The target was the transcriptional regulator with an XRE-family HTH domain from Paenibacillus.

Target sequence: MNATPAYLKNTLRSLRVRLGLSQKDAAKMLGISDATLRIWEEDSTKISQKKVWEIERIYYTKQDFIFFGPESAFSEILQRQAVLDKN

Starting nanobody, numbered sequentially along the chain: QVQLVESGGGLVQAGGSLRLSCAASGFTVSDYNMYWYRQAPGKEREWVAAILKLRGITRYADSVKGRFTISRDNAKNTVYLQMNSLKPEDTAVYYCNVTIKGGGGAEIDYWGQGTQVTVSA

Here is the predicted structure of the unmutated complex.
């Protein structure tokens, strides 16, 4: 199974916002502190598999469609993919 | 001025059902995300269920999914938690919760007084 293309993925921040959840509310539902969620939304690299499963349930999104990594890197990946697809 | 009042708790045998109510005043329940939490003795408070402002989407903690149902009645400005197939591990004080942006932009958590649910084996 090939990796999901970046344009089909969502960051943790985008998934939270589409549900109308504040960081505080989402953190409560995930069983973490506000500060932890802010860190995860800036860079989601170091999230345990157990918490990834909770994210899938709470945000109703399979992890194959979630971008895990630095938030800033996601924008760069999308821009590069768009340039390549034009060619 | 914001007030949440929980009711409907009690003593019930395992396998039984209870319906909790959260009567809200000072705000309209459909304008905010509304939550149920619970706290068992000696444990930290844990999230149980949510009903979102966005189209009334519901979400549940894994431990209660399939057994509990959150709902709201906008005419009564009330949020409910229907609890079925109750287990002894559901024993806790249950709290209704909302977060509202106050003056100065800070988010303020409002909690009710809680209602005790006790599930005997």

All structures and outcomes here reflect a prediction model's reading of the interface rather than laboratory measurements.

## Design 1: positions 52 and 99

With p.Leu52Val and p.Thr99Asp, predicted affinity fell below that of the parent, the starting nanobody. Binder Leu52 in CDR2 had rested against target Leu19 and Leu21, while Thr99 in CDR3 had hydrogen-bonded to target Lys28. The variant could not be placed reliably. Valine may have been too short to reach the leucines, but neither swap was tested alone.

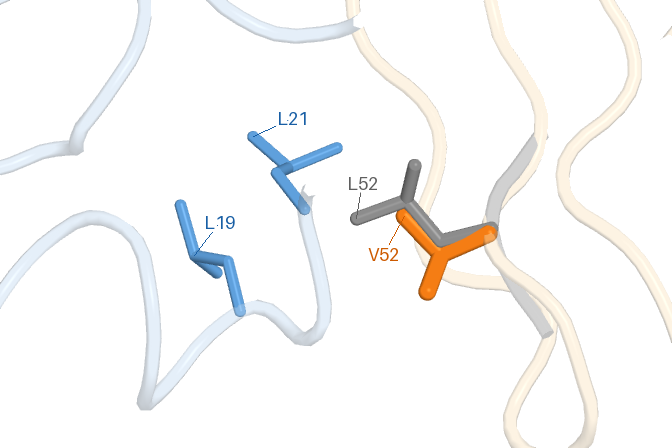
The p.Leu52Val swap, laid onto the parent's pose, with the old side chain gray, the new one orange, and target Leu19 and Leu21 blue. The close-ups each come from a single predicted structure, whose polar contacts are dashed; some don't hold up in repeat predictions, and the text doesn't count them.

## Design 2: positions 54 and 99

Combining p.Leu54Phe with p.Thr99Asn was predicted to be damaging. The parent's Leu54, in CDR2, had touched target Leu19, but the variant gave no dependable pose. A rigid ring might have fitted poorly there, or asparagine might have disturbed the neighbourhood of target Lys28.

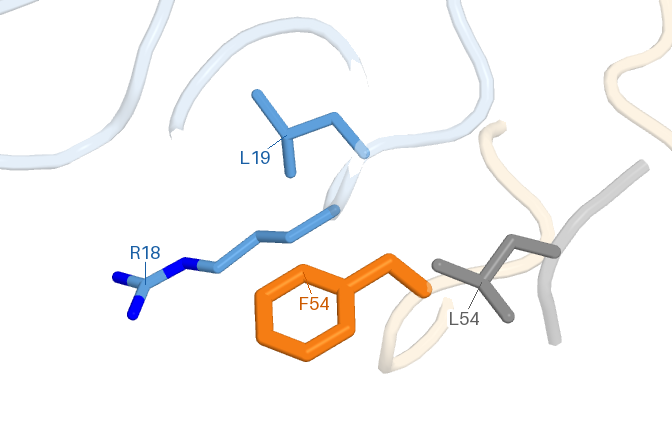
The p.Leu54Phe swap beside target Arg18 and Leu19.

## Design 3: positions 33, 52 and 54

Predicted affinity fell with p.Asn33Leu, p.Leu52Tyr and p.Leu54Met, and the binding mode became uncertain. Binder Asn33 in CDR1 had hydrogen-bonded to the backbone of target Gly20, which a leucine side chain cannot do. Tyrosine and methionine also reshaped the surface facing the target's leucines, so the cause remained open.

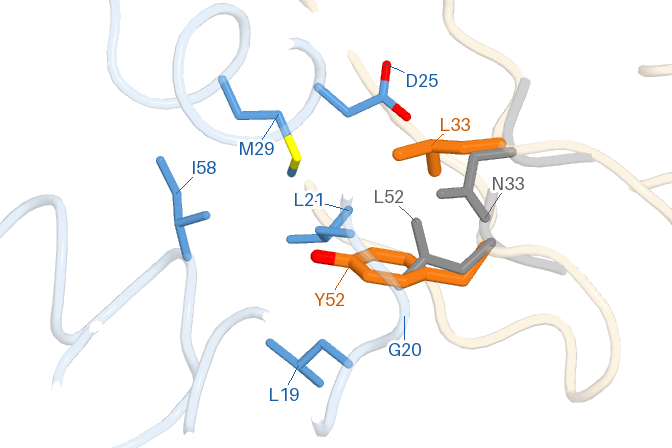
The p.Leu52Tyr and p.Asn33Leu swaps near target Leu19, Gly20, Leu21 and Asp25.

## Design 4: positions 97 and 99

The CDR3 pair p.Asn97Asp and p.Thr99Tyr was predicted to be damaging. Both original residues had hydrogen-bonded to target Lys28. Aspartate could in principle pair with that lysine, but no convincing complex emerged, perhaps because the bulky tyrosine crowded the site.

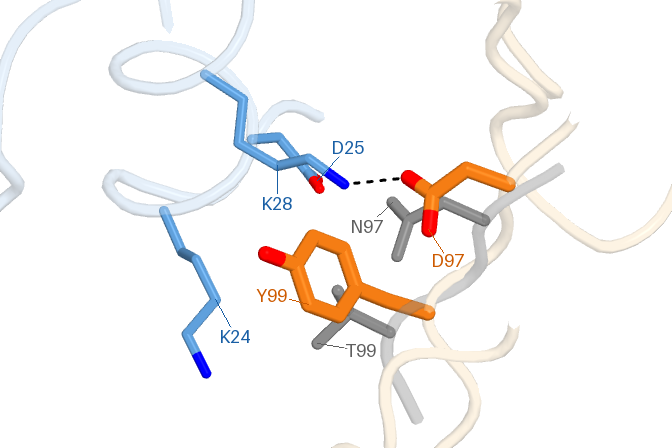
The p.Thr99Tyr and p.Asn97Asp swaps with target Lys24, Asp25 and Lys28.

## Design 5: positions 31 and 54

Together, p.Asp31Glu and p.Leu54Ile were predicted to be tolerated, with about the same affinity, and the parent was retained. Binder position 31 in CDR1 made no steady contact either way. Ile54 kept leucine's contact with target Leu19, suggesting that a similarly sized aliphatic group sufficed. A backbone hydrogen bond appeared between binder Tyr60 and target Arg57 without evident benefit.

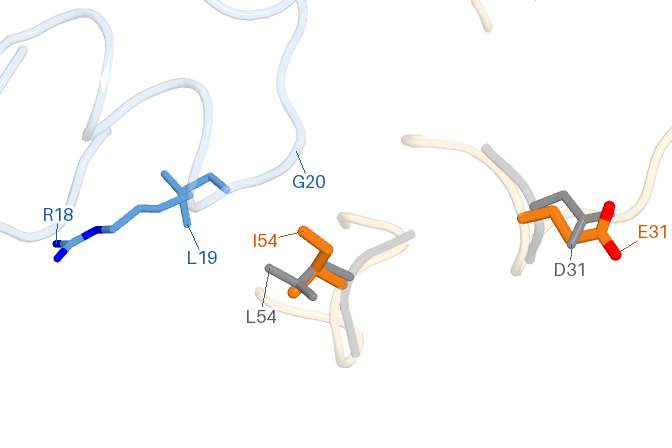
The p.Leu54Ile and p.Asp31Glu swaps with target Arg18, Leu19 and Gly20.

## Design 6: positions 59 and 99

After p.Arg59Tyr and p.Thr99Asn, predicted affinity fell. Binder Arg59 in CDR2 had lain against target Met29 and Ile58 and hydrogen-bonded to the latter's backbone. Tyrosine may have lacked the flexible reach for both roles. However, the new pose was unreliable, and p.Thr99Asn had also featured in design 2's decline.

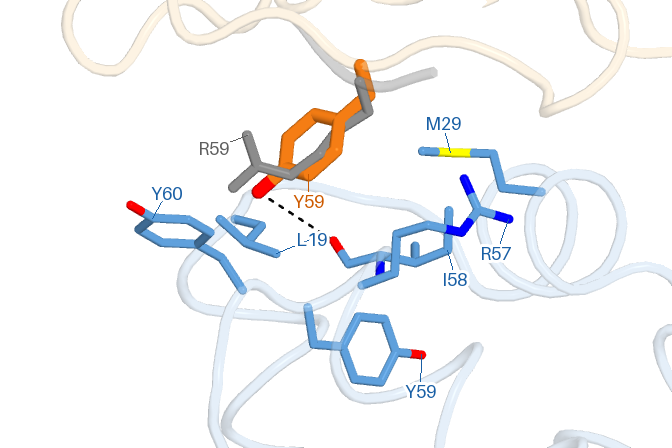
The p.Arg59Tyr swap near target Met29, Arg57 and Ile58.

## Design 7: position 35

On its own, p.Tyr35Asp was predicted to be damaging. The binder's CDR1 tyrosine had leaned on target Asp25 and Met29 and hydrogen-bonded to Asp25. Removing the ring and placing a negative charge near that acid plausibly explained why no trustworthy pose remained.

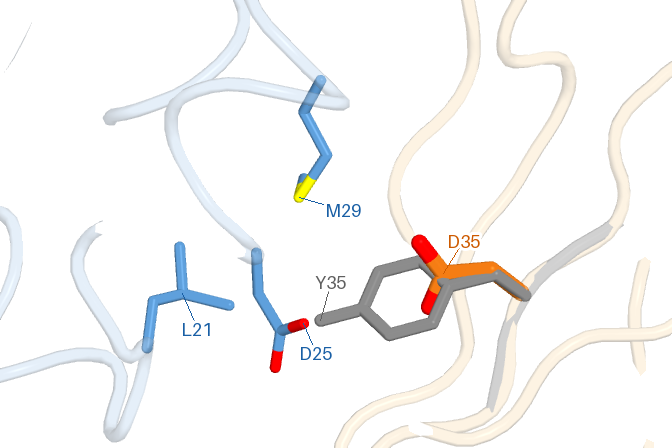
The p.Tyr35Asp swap, laid onto the parent's pose, with target Leu21, Asp25 and Met29.

## Design 8: positions 35, 52 and 107

Predicted affinity fell when p.Tyr35Thr, p.Leu52Met and p.Glu107Leu came together, leaving the docking unresolved. Threonine probably could not cover target Asp25 and Met29 as the ring had, and methionine altered the side chain facing target Leu19 and Leu21. Binder Glu107 in CDR3 had only grazed target Lys24, and its share of the loss was unknown.

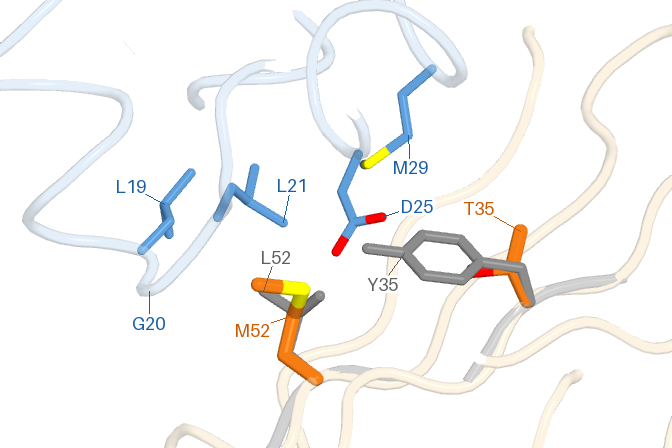
The p.Leu52Met and p.Tyr35Thr swaps, laid onto the parent's pose, near target Leu19, Leu21, Asp25 and Met29.

## Design 9: methionine at 52

The single swap p.Leu52Met was predicted to be damaging. Leucine's fit against target Leu19 and Leu21 gave way to an uncertain arrangement. Since methionine is also hydrophobic and similar in size, leucine's branched shape seemed to matter. This swap alone could have sufficed for design 8's decline.

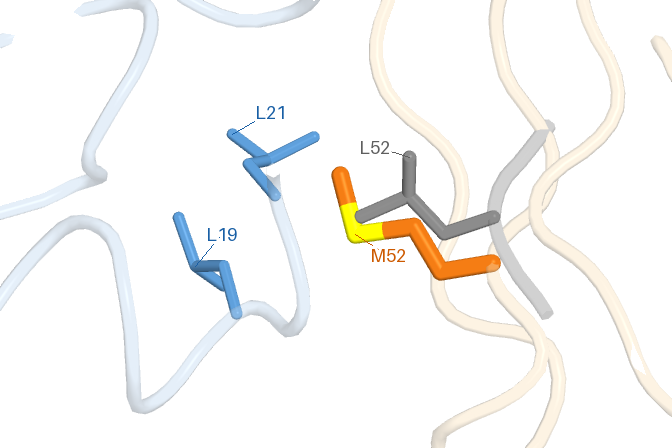
The p.Leu52Met swap beside target Leu19 and Leu21.

## Design 10: glycine at 52

With p.Leu52Gly, predicted affinity fell, and the starting nanobody remained the parent. Glycine offered no side chain to target Leu19 and Leu21 and may also have loosened CDR2. The model found no credible placement.

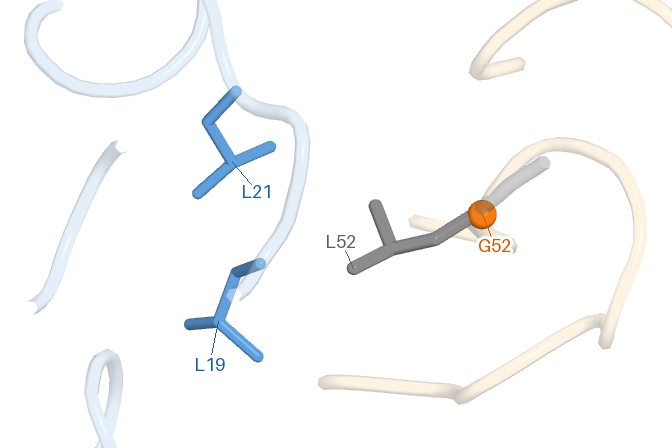
The p.Leu52Gly swap, laid onto the parent's pose, with target Leu19 and Leu21.

## Design 11: position 99

Predicted affinity rose with p.Thr99Ser, and this design became the parent. Threonine's hydrogen bond to target Lys28 disappeared, and serine only brushed target Lys24 and Asp25. Binder Tyr60 gained a backbone hydrogen bond to target Arg57, as it had without benefit in design 5. The contacts therefore did not explain the rise, although dropping a methyl group may have eased crowding.

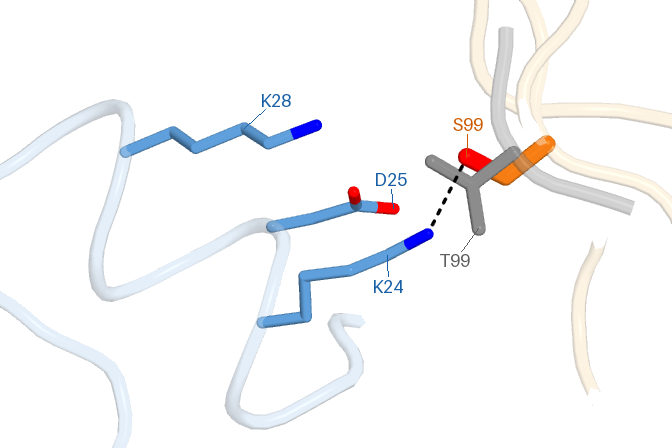
The p.Thr99Ser swap with target Lys24, Asp25 and Lys28.

## Design 12: positions 35 and 106

The swaps p.Tyr35Phe and p.Ala106Arg were predicted to be strongly advantageous, and both were carried forward. The parent's Tyr35 had touched and hydrogen-bonded to target Asp25. Phenylalanine gave up that bond but lay against target Asp25, Lys28 and Met29. Binder Ala50 gained contact with target Met29, and binder Ser99 and Glu107 settled against target Lys24, while binder Asn33 lost its bond to target Gly20.

Losing the hydroxyl may have let the ring sit more snugly on the nonpolar parts of these side chains. Position 106 in CDR3 made no steady contact before or after, but a contribution from arginine could not be excluded.

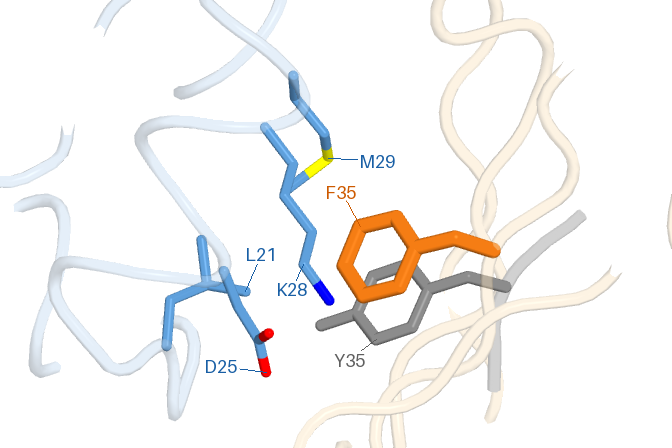
The p.Tyr35Phe swap among target Leu21, Asp25, Lys28 and Met29.

## Design 13: position 104

Introducing p.Gly104Tyr was predicted to be damaging. Neither residue engaged the target consistently. Elsewhere, binder Ala50 and Ser99 lost their packing against target Met29 and Lys24, respectively, while binder Asn33 regained its bond to target Gly20. The effect seemed indirect, perhaps because CDR3 needed glycine's backbone freedom.

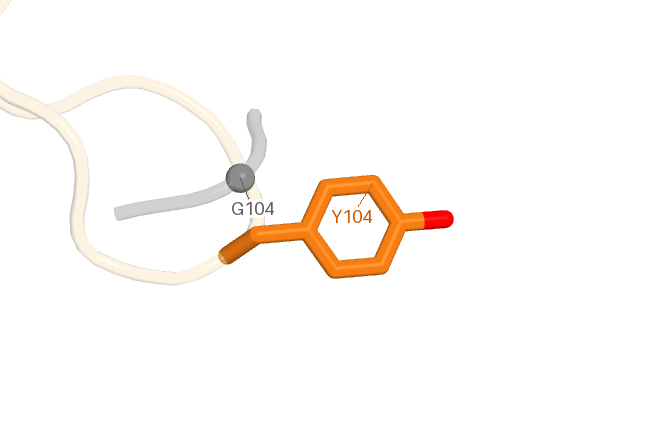
The p.Gly104Tyr swap, with no target residue near enough to draw.

## Design 14: positions 35 and 54

Predicted affinity fell sharply with p.Phe35Gly and p.Leu54Asn. Glycine kept none of the ring's contacts with target Asp25, Lys28 and Met29, and asparagine no longer held target Leu19. Binder Arg59 also lost its packing against target Met29 and Ile58, and binder Tyr60 its bond to target Arg57. Gains between binder Asn33 and target Gly20, and binder Asp109 and target Lys28, apparently could not offset the missing hydrophobic surface.

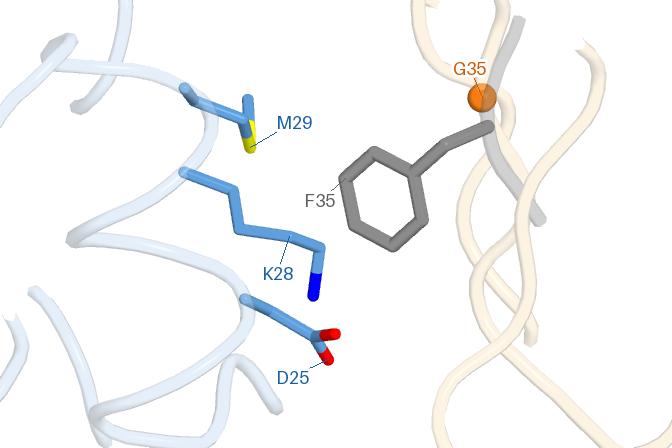
The p.Phe35Gly swap with target Asp25, Lys28 and Met29.

## Design 15: positions 35 and 107

Pairing p.Phe35Tyr with p.Glu107Thr was predicted to be severely damaging, and no reliable complex resulted. The parent's Glu107 had hydrogen-bonded to target Ser22 and rested against Lys24, despite the like charge of target Asp25 nearby. Restoring the hydroxyl at binder position 35 may have undone the ring's broader contact. Yet earlier parents had docked with tyrosine, suggesting that the shorter, uncharged threonine also contributed.

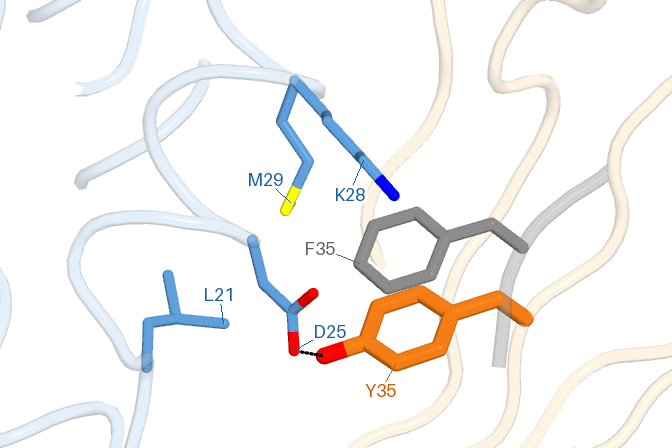
The p.Phe35Tyr swap among target Leu21, Asp25, Lys28 and Met29.

## Design 16: positions 31, 103 and 108

With p.Asp31Ser, p.Gly103Arg and p.Ile108Val, predicted affinity rose, and all were kept. None of these CDR1 and CDR3 positions touched the target steadily before or after, so contacts offered no explanation. Altered loop shape or a more positive overall charge were possibilities.

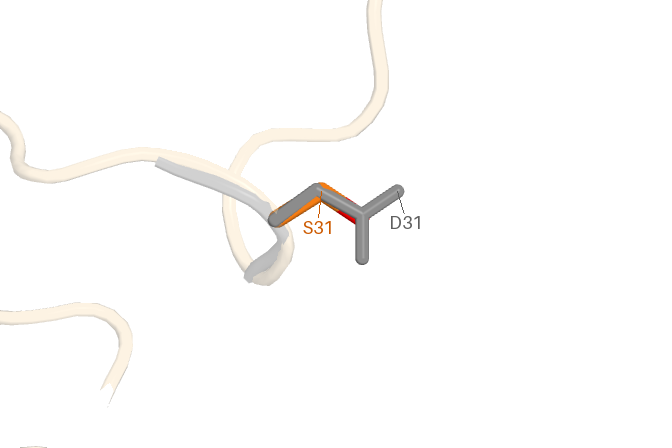
The p.Asp31Ser swap, with no target residue near enough to draw.

## What the predictions favored

Design 16 was the best overall, with a confidently modelled interface and predicted affinity far above the start. It carried p.Asp31Ser, p.Tyr35Phe, p.Thr99Ser, p.Gly103Arg, p.Ala106Arg and p.Ile108Val.

Final sequence: QVQLVESGGGLVQAGGSLRLSCAASGFTVSSYNMFWYRQAPGKEREWVAAILKLRGITRYADSVKGRFTISRDNAKNTVYLQMNSLKPEDTAVYYCNVSIKGRGGREVDYWGQGTQVTVSA

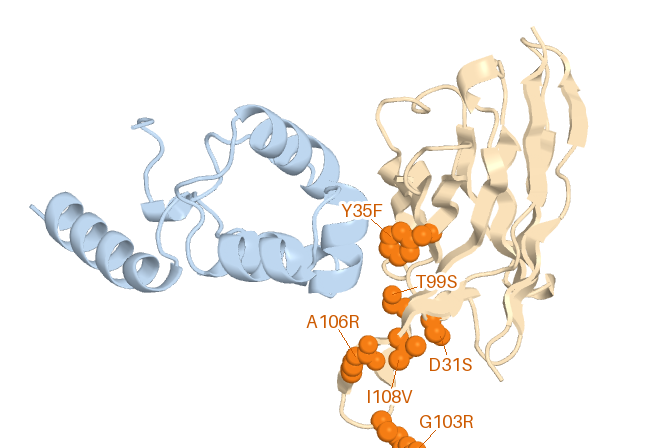
The final complex, with the target pale blue, the binder pale orange, and side chains differing from the start as orange spheres.

The predictions favored hydrophobic cover for target Leu19, Leu21, Met29 and Ile58. On the binder, that meant phenylalanine at 35, leucine at 52, and leucine or isoleucine at 54, supported by Trp47, Ala50 and the long side chain of Arg59.

Around target Lys24 and Lys28, they favored small polar and acidic binder residues: Asn97 and Ser99, both hydrogen-bonded to Lys28 in the final model, Asp109 salt-bridged to both lysines, and Glu107 reaching target Ser22. In the binder's framework, Tyr37 touched target Lys28, while Asp62 and the Tyr60 backbone held target Arg57, though these positions were never varied. Binder Asn33 ended up hydrogen-bonded to target Asp25.

The clearest binder changes to avoid were aspartate at 35, methionine or glycine at 52, and tyrosine at 104. With less certainty, because they came only in combinations, the predictions also disfavored other small residues at 35, aromatic or polar residues at 54, residues larger than threonine or acidic at 99, and replacing Arg59 or Glu107.